The target is the ribosomal processing cysteine protease Prp from Entomoplasmatales, or possibly one domain of it: MIKVKVKHESELIIQVEISGHAESGPYGQDLVCAAVSGITFGALNALDIHFSKDIDLEVLENKVIIKNKNLENQSLQTMLEMLKIQLSTIQSQYKQFIEIMEVY

The starting design is a minibinder of 88 residues: ARKRRKALPGDSPAAFEARRAEAMGKIILYQILLRRVRRKIRDADGTAAAAKRQLRGMLRDEIRYLRENGFEELVPQVEDLLAQLEAL

In silico complex, binder last:
């Protein structure tokens, strides 16, 4: 199960956390993990290129945490929203493989 | 439509391809982390040495993982990142 946690403060994204990995499991899970990997690491690269001073990246055993260090940067909010939307798009068709939790 | 490869003992073809795809994506993560270590060193950040040590461990662990799981063709890319890190 891939788990996504999106933390908000005053309607702004302050943190995105993506955890989990491909497991031995039902047909289709390998496709979902490939899609999520492409989305996640592509977005991390774009975030690091354009907003390197405004984010902090924490890499743990099976978890990547993106922390927003500048809530006034509108372009950063838009890019974090795009990441969330892309993950939600995959989740809408593969609900048994991805869980998205939003915290306000 | 690509046909399934013959499975190795203890691993389905689908699970193997999923782990390969994840490994390929992680190379991007390691490139990002290397860029961030470079910036820390350039800026004389007091956490630079710790970040370098952490990334070194991650790259060595990844090389071992790739070899043990049949992804040998990806090892040179990760070894190149490790060499770049050690040159910093």
């Amino acid at each position: 199960m891939i788990k996504v946690k999106v933390k908000h403060e005053s309607e702004l994204i302050i943190q995105v956390e993506i955890s989990g990995h491909a497991e031995s499991g039902p047909y289709g899970q390998d496709l979902v993990c490939a899609a999520v990997s492409g989305i996640t690491f592509g977005a991390l690269n774009a975030l690091d290129i354009h907003f390197s001073k405004d984010i902090d990246l924490e890499v743990l055993e099976n978890k990547v945490i993106i922390k927003n260090k500048n809530l006034e940067n509108q372009s950063l909010q838009t890019m974090l929203e795009m990441l969330k939307i892309q993950l939600s798009t995959i989740q809408s068709q593969y609900k048994q493989f991805i869980e998205i939790m939003e915290v306000y | 439509a690509r046909k399934r490869r013959k499975a190795l003992p203890g691993d389905s073809p689908a699970a193997f391809e999923a782990r390969r795809a994840e490994a390929m994506g992680k190379i991007i993560l390691y490139q990002i982390l290397l860029r961030r270590v470079r910036r820390k060193i350039r800026d004389a950040d007091g956490t630079a040495a710790a970040a370098k040590r952490q990334l070194r461990g991650m790259l060595r662990d990844e090389i071992r993982y790739l070899r043990e799981n049949g992804f040998e063709e990806l090892v040179p890319q990760v070894e190149d990142l490790l060499a770049q890190l050690e040159a910093l």

The site lies along a helical stretch of the target, from Asp30 past Ser37 to Asp48. Target residues Phe41 and Leu44, together with Leu57 and Val59 on a neighboring strand, offer a hydrophobic surface, with polar Asn45 close by. The binder lays its first helix along this site, and its second helix reaches the strand.

Each design below makes one substitution in the current lead, which is initially the starting design. The structures and outcomes all reflect how a computational model sees the interface, and none is a laboratory measurement.

What does p.Ile32His do in the binder's first helix?

Prediction: The design underperforms in silico by a wide margin. Binder Ile32 rests against target Leu44, Asn45 and Asp48, whereas with histidine the binder cannot be placed with confidence. A flat, polar ring probably suits this spot poorly compared with an aliphatic side chain. Isoleucine stays.

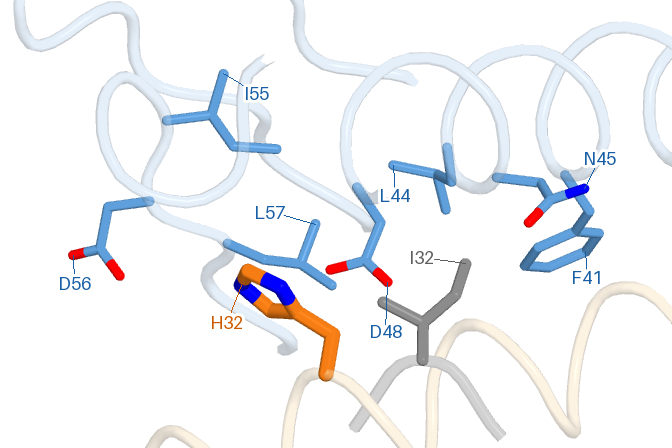
The p.Ile32His substitution, with the old side chain in gray, the new one in orange, and target residues including Leu44, Asn45 and Asp48 in blue. Only one of the repeated predictions is pictured each time, with dashes for its possible hydrogen bonds; the text follows the consensus of the predictions, so the two can differ.

How does the complex respond to p.Lys26Ile, earlier in the same helix?

Prediction: Computed binding is about level, and the current lead stands. Lysine and isoleucine both lean on target Phe41, and a new salt bridge from binder Arg5 to target Asp30 brings no clear benefit. The lysine's charge appears dispensable, but removing it is not enough to help.

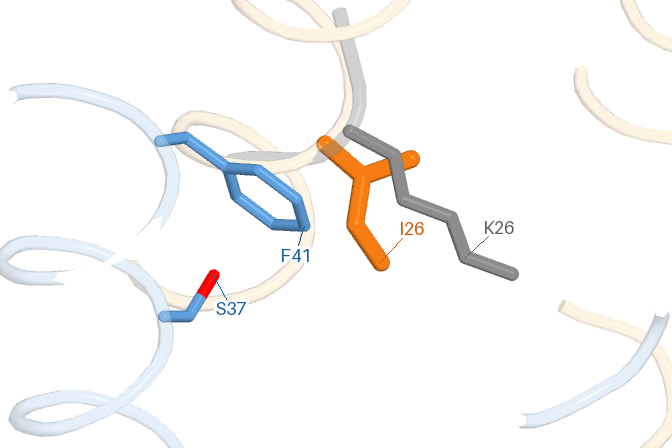
The p.Lys26Ile substitution beside target Ser37 and Phe41.

What happens when p.Leu29Phe puts an aromatic ring on the first helix?

Prediction: Computed binding goes down. Binder Leu29 touches target Phe41 and Val59, and phenylalanine keeps both while also reaching Leu44. An added contact need not mean a better fit, and the rigid ring may be too bulky to settle comfortably here. The substitution is dropped.

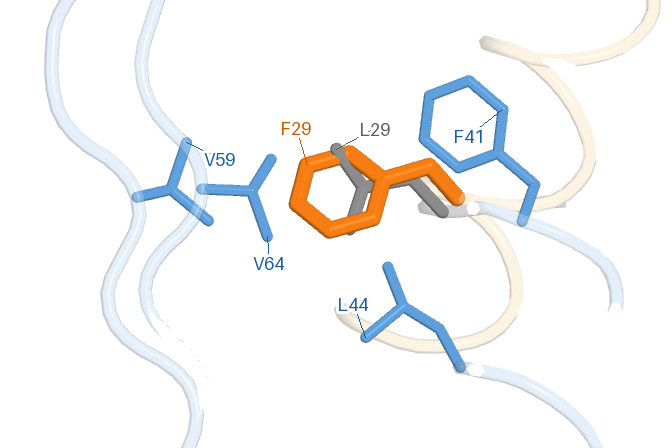
The p.Leu29Phe substitution among target Phe41, Leu44, Val59 and Val64.

What about p.Arg36Tyr, farther along that helix?

Prediction: This substitution is expected to destabilize the complex severely. Binder Arg36 lies against target Asp48 and Leu57, forms a salt bridge with Asp48 and hydrogen-bonds to the backbone of Ile55. With tyrosine, no reliable arrangement of the complex emerges. A neutral ring presumably cannot replace arginine's flexible reach and charged tip, and the current lead is unchanged.

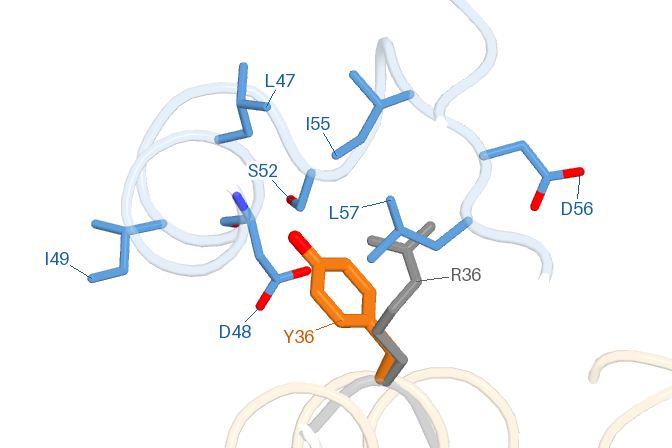
The p.Arg36Tyr variant laid onto the earlier design's pose, near target Asp48, Ile55 and Leu57.

Does p.Arg4Val, in the binder's N-terminal loop, make a difference?

Prediction: The design roughly ties with the current lead and is not kept. Neither arginine nor valine holds a consistent contact with the target from this position. Binder Glu22 picks up a hydrogen bond to target His21, with no evident effect on the outcome.

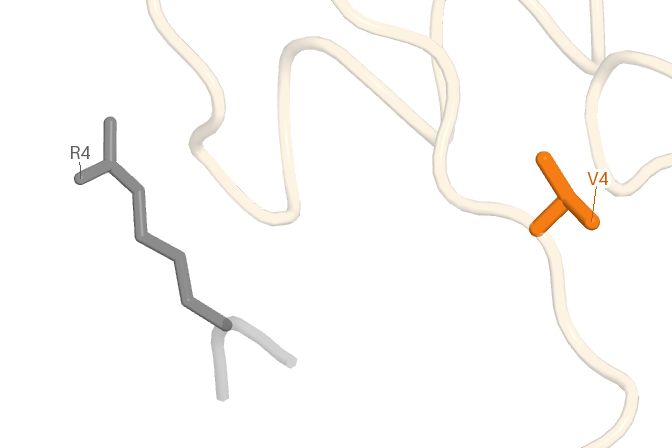
The p.Arg4Val substitution, with the old binder laid onto the new pose and no target residue near enough to draw.

How does p.Leu29Glu fare in the first helix?

Prediction: Computed binding falls sharply, so leucine remains. Where binder Leu29 meets target Phe41 and Val59, glutamate leaves the model unsure how the proteins fit together. The likely cost is stripping water from a carboxylate to place it against hydrophobic side chains that cannot compensate its charge.

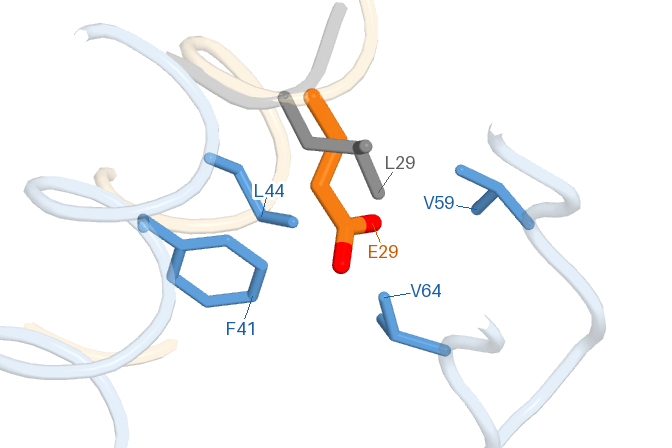
The p.Leu29Glu substitution with target Phe41, Leu44, Val59 and Val64.

What comes of p.Arg2Leu, near the start of the binder?

Prediction: It outperforms the starting design in silico and becomes the current lead. Neither the old nor the new loop residue makes a persistent contact with the target in this comparison, so the contacts do not explain the gain.

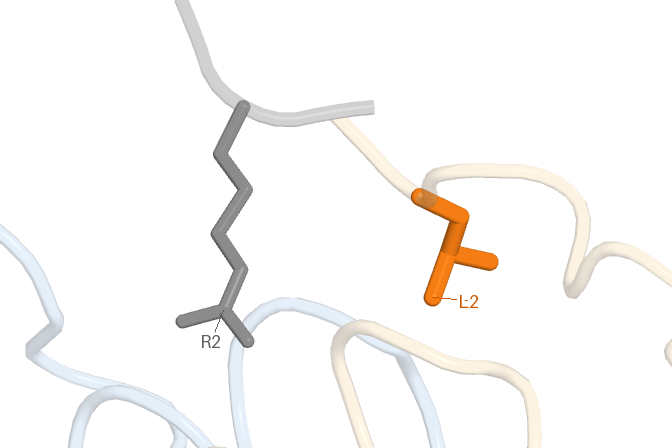
The p.Arg2Leu substitution, with the old binder superposed on the new pose and no target residue within drawing range.

What is the effect of adding a methyl group to the first helix with p.Gly25Ala?

Prediction: The substitution is predicted to stabilize the complex, and it is carried forward. Binder Gly25 only grazes target Phe41, while alanine sits against Ser37. Binder Glu22 also gains contact with target Cys33 and Ala34. The methyl group may fill a small gap, and because alanine favors a helix much more than glycine does, it may also steady this part of the binder.

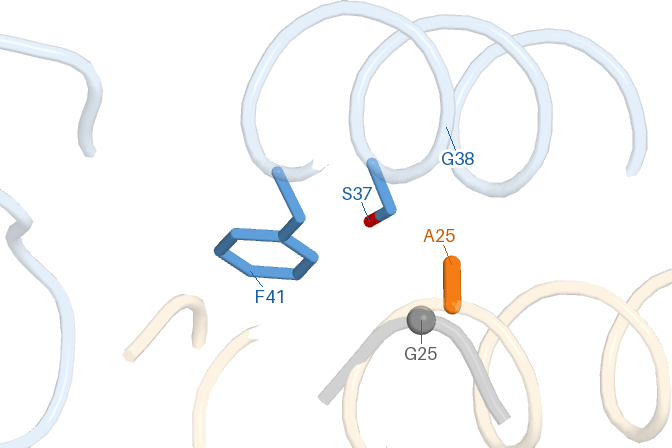
The p.Gly25Ala substitution facing target Ser37, Gly38 and Phe41.

How does p.Met58Val play out on the binder's second helix?

Prediction: This design underperforms the current lead in silico. Binder Met58 reaches target Val59, but valine makes no lasting contact with the target. The shorter, branched side chain probably cannot span the distance to the strand, and methionine is retained.

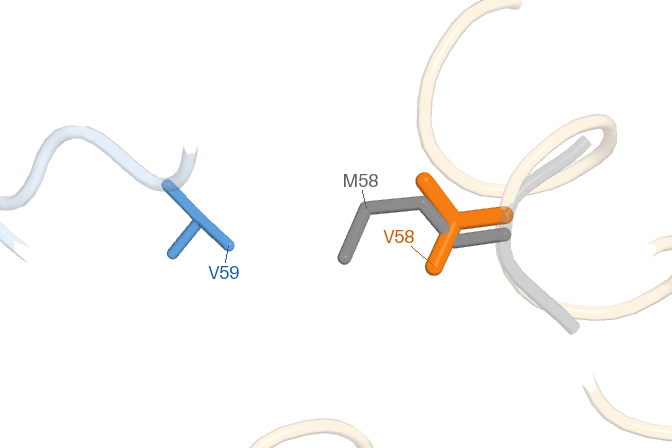
The p.Met58Val substitution opposite target Val59.

What does p.Arg36Tyr do now that the current lead carries p.Arg2Leu + p.Gly25Ala?

Prediction: Computed binding again drops steeply. This time tyrosine forms a hydrogen bond to target Asp56, but it gives up arginine's packing and salt bridge with Asp48 and its bond to the Ile55 backbone. The same result in two backgrounds suggests that these interactions are hard to replace. Arginine stays.

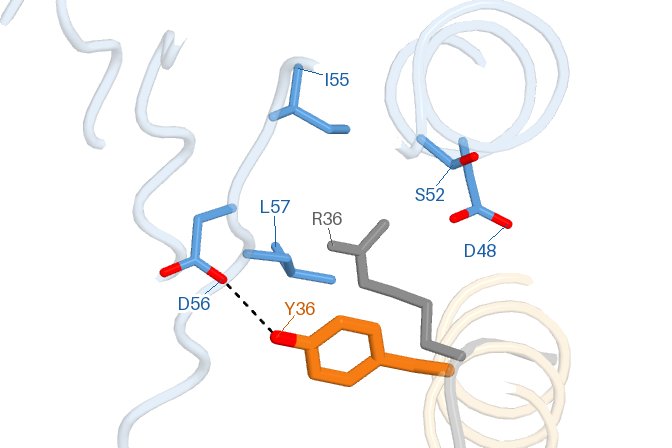
The p.Arg36Tyr substitution with target residues including Asp48, Ile55 and Asp56.

Where does p.Ile32Gln leave the design?

Prediction: It lands far behind the current lead in silico. Glutamine still touches target Leu44 and Asp48 but loses isoleucine's contact with Asn45. Along the first helix, binder Ile28, Leu29 and Arg36 lose their packing against target Phe41, Val59 and Asp48, respectively. New contacts from binder Glu22 to target Ser37 and from binder Arg36 to the target's Leu57 backbone do not make up for this. Taken with the histidine result, this suggests that position 32 needs a nonpolar side chain.

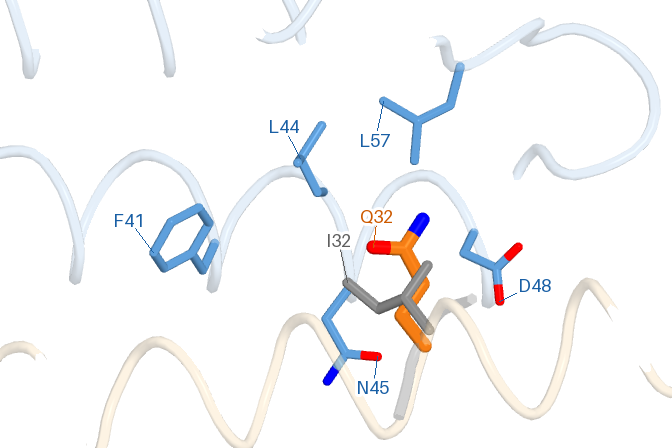
The p.Ile32Gln substitution amid target Phe41, Leu44, Asn45, Asp48 and Leu57.

Does p.Arg5Thr in the N-terminal loop shift the balance?

Prediction: Computed binding holds about steady, and the substitution is not adopted. Binder Arg5 forms a salt bridge with target Asp30 in the current lead, whereas threonine merely brushes His21 and Ser24. Meanwhile, binder Leu2 comes to rest on target Phe41, Asn62 and Lys63. The loop may simply be trading one set of contacts for another.

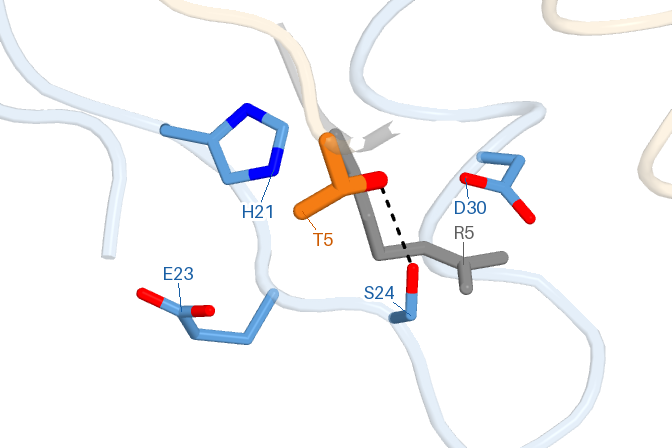
The p.Arg5Thr substitution near target His21, Glu23, Ser24 and Asp30.

What follows from p.Lys26Phe in the first helix?

Prediction: Computed binding goes up, making this design the current lead. Like lysine, phenylalanine contacts target Phe41. Elsewhere, binder Leu2 gains target Lys63 and Val64, and binder Lys3 gains His21, while binder Arg19 loses its salt bridge to Asp30. Since isoleucine is neutral here in the starting background, the benefit may come from pairing aromatic rings more than from hydrophobicity alone, though the new loop contacts could also contribute.

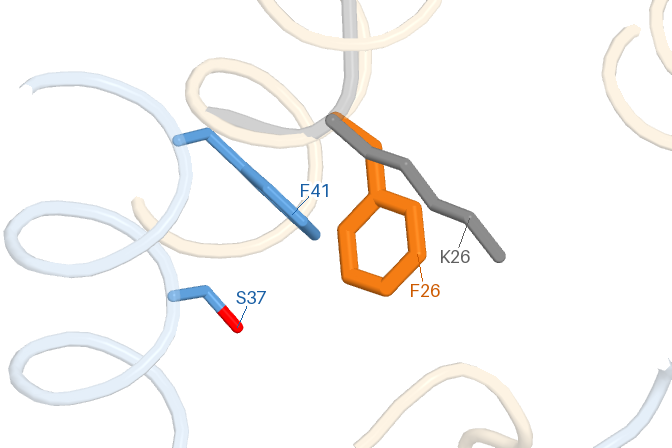
The p.Lys26Phe substitution next to target Ser37 and Phe41.

What does a hydroxyl group early in the first helix, from p.Ala15Ser, change?

Prediction: Predicted stability is essentially unchanged, so alanine stays. Binder Ala15 lies just within reach of target Asp30, and serine turns that into a hydrogen bond. Binder Ala14 also meets target Tyr27. However, binder Asp11 comes close to the like-charged Asp30, and binder Ala18 loses target Leu31, so the gains and losses may cancel.

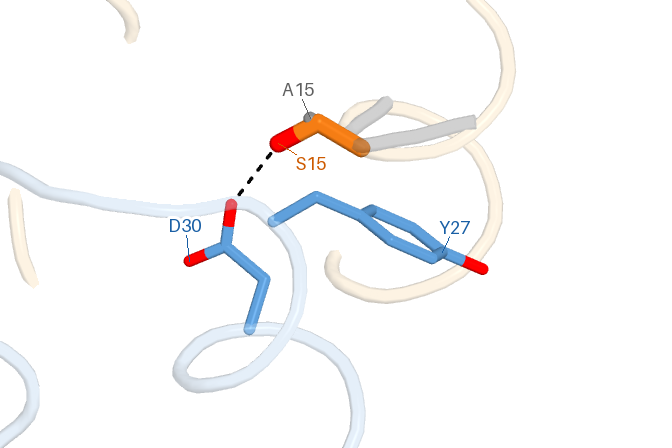
The p.Ala15Ser substitution with target Tyr27 and Asp30.

How does p.Leu29Ile, a swap between isomers, compare?

Prediction: It is predicted to destabilize the complex and is set aside. In the current lead, binder Leu29 contacts target Phe41, and isoleucine adds Val59. Binder Phe26 gains target Ser37 and binder Arg39 bonds to the Asp48 backbone, but binder Gln54 loses its hydrogen bond to the Val59 backbone. Branching closer to the helix may alter how the surfaces meet. With phenylalanine and glutamate also falling short, this position seems sensitive to shape as well as polarity.

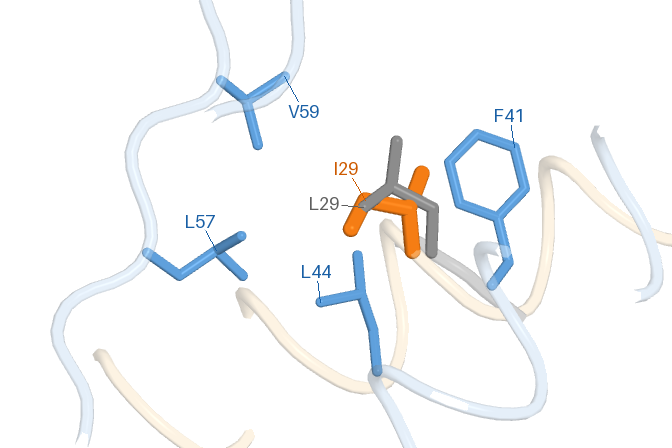
The p.Leu29Ile substitution among target Phe41, Leu44, Leu57 and Val59.

What happens when p.Glu22Leu removes a charge from the first helix?

Prediction: The design underperforms in silico, and glutamate is kept. Both side chains lie against target Cys33 and Ala34, but with leucine, binder Ala18 loses touch with target Leu31. The contacts offer only a partial explanation. Glutamate may be better at packing with its stem while leaving its tip in water.

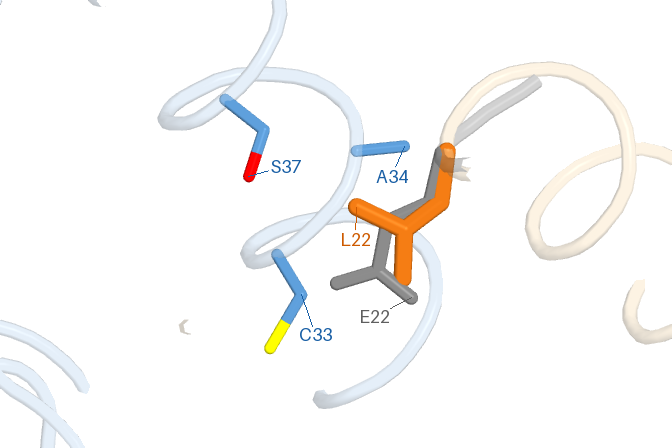
The p.Glu22Leu substitution beside target Cys33, Ala34 and Ser37.

And what of p.Ala21Ser, at the neighboring binder position?

Prediction: Computed binding scarcely moves, and the current lead stands. Alanine and serine each make only glancing contact with target Ala34, which may be why the hydroxyl matters little. Binder Lys3 loses its contact with target His21 at no clear cost.

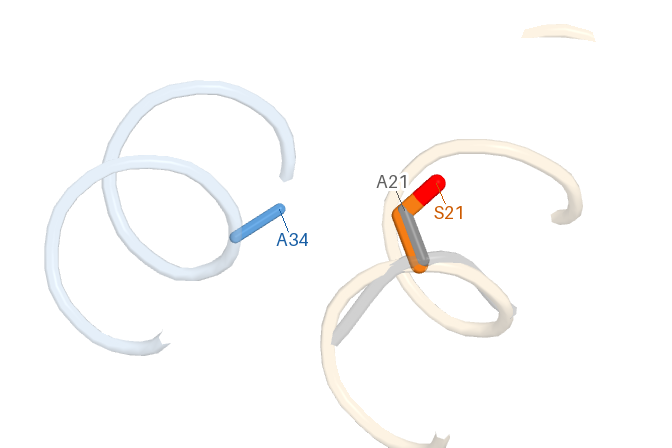
The p.Ala21Ser substitution near target Ala34.

The best design overall carries p.Arg2Leu + p.Gly25Ala + p.Lys26Phe. It far outperforms the starting design in silico and has a confidently predicted interface. Its sequence is: ALKRRKALPGDSPAAFEARRAEAMAFIILYQILLRRVRRKIRDADGTAAAAKRQLRGMLRDEIRYLRENGFEELVPQVEDLLAQLEAL

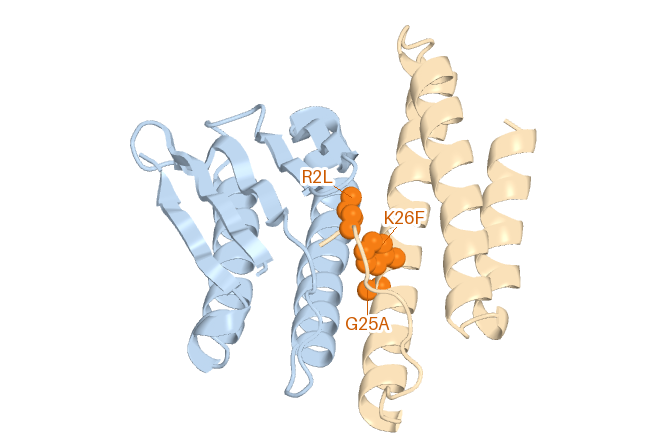
The whole final complex, with the target in pale blue, the binder in pale orange, and side chains that differ from the start as orange spheres.

Against this target, the predictions favor a helix with a closely fitted hydrophobic face. Binder Phe26, Ile28 and Leu29 gather around target Phe41, binder Ile32 meets Leu44 and Asn45, and binder Leu33 covers Leu57 and Val59. Among the residues compared, the preferences are alanine over glycine at binder position 25, an aromatic ring at 26, leucine at 29 and isoleucine at 32. From the second helix, the long side chain of Met58 is favored for reaching target Val59.

Around that core, the modelled interface pairs target Asp48 with binder Arg35, Arg36 and Arg39, although only Arg36 is tested here. Glutamate is preferred to leucine at binder position 22. Leucine is preferred to arginine at position 2, where it ends up against target Phe41 and Glu61 through Val64, though its benefit appears before those contacts do. The substitutions tried at binder positions 4, 5, 15 and 21 make little difference.

The predictions argue most strongly against polar or charged side chains at binder positions 29 and 32, and against trading Arg36 for tyrosine. They also disfavor extra bulk or different branching at 29 and a short side chain at 58, even when the replacement is hydrophobic.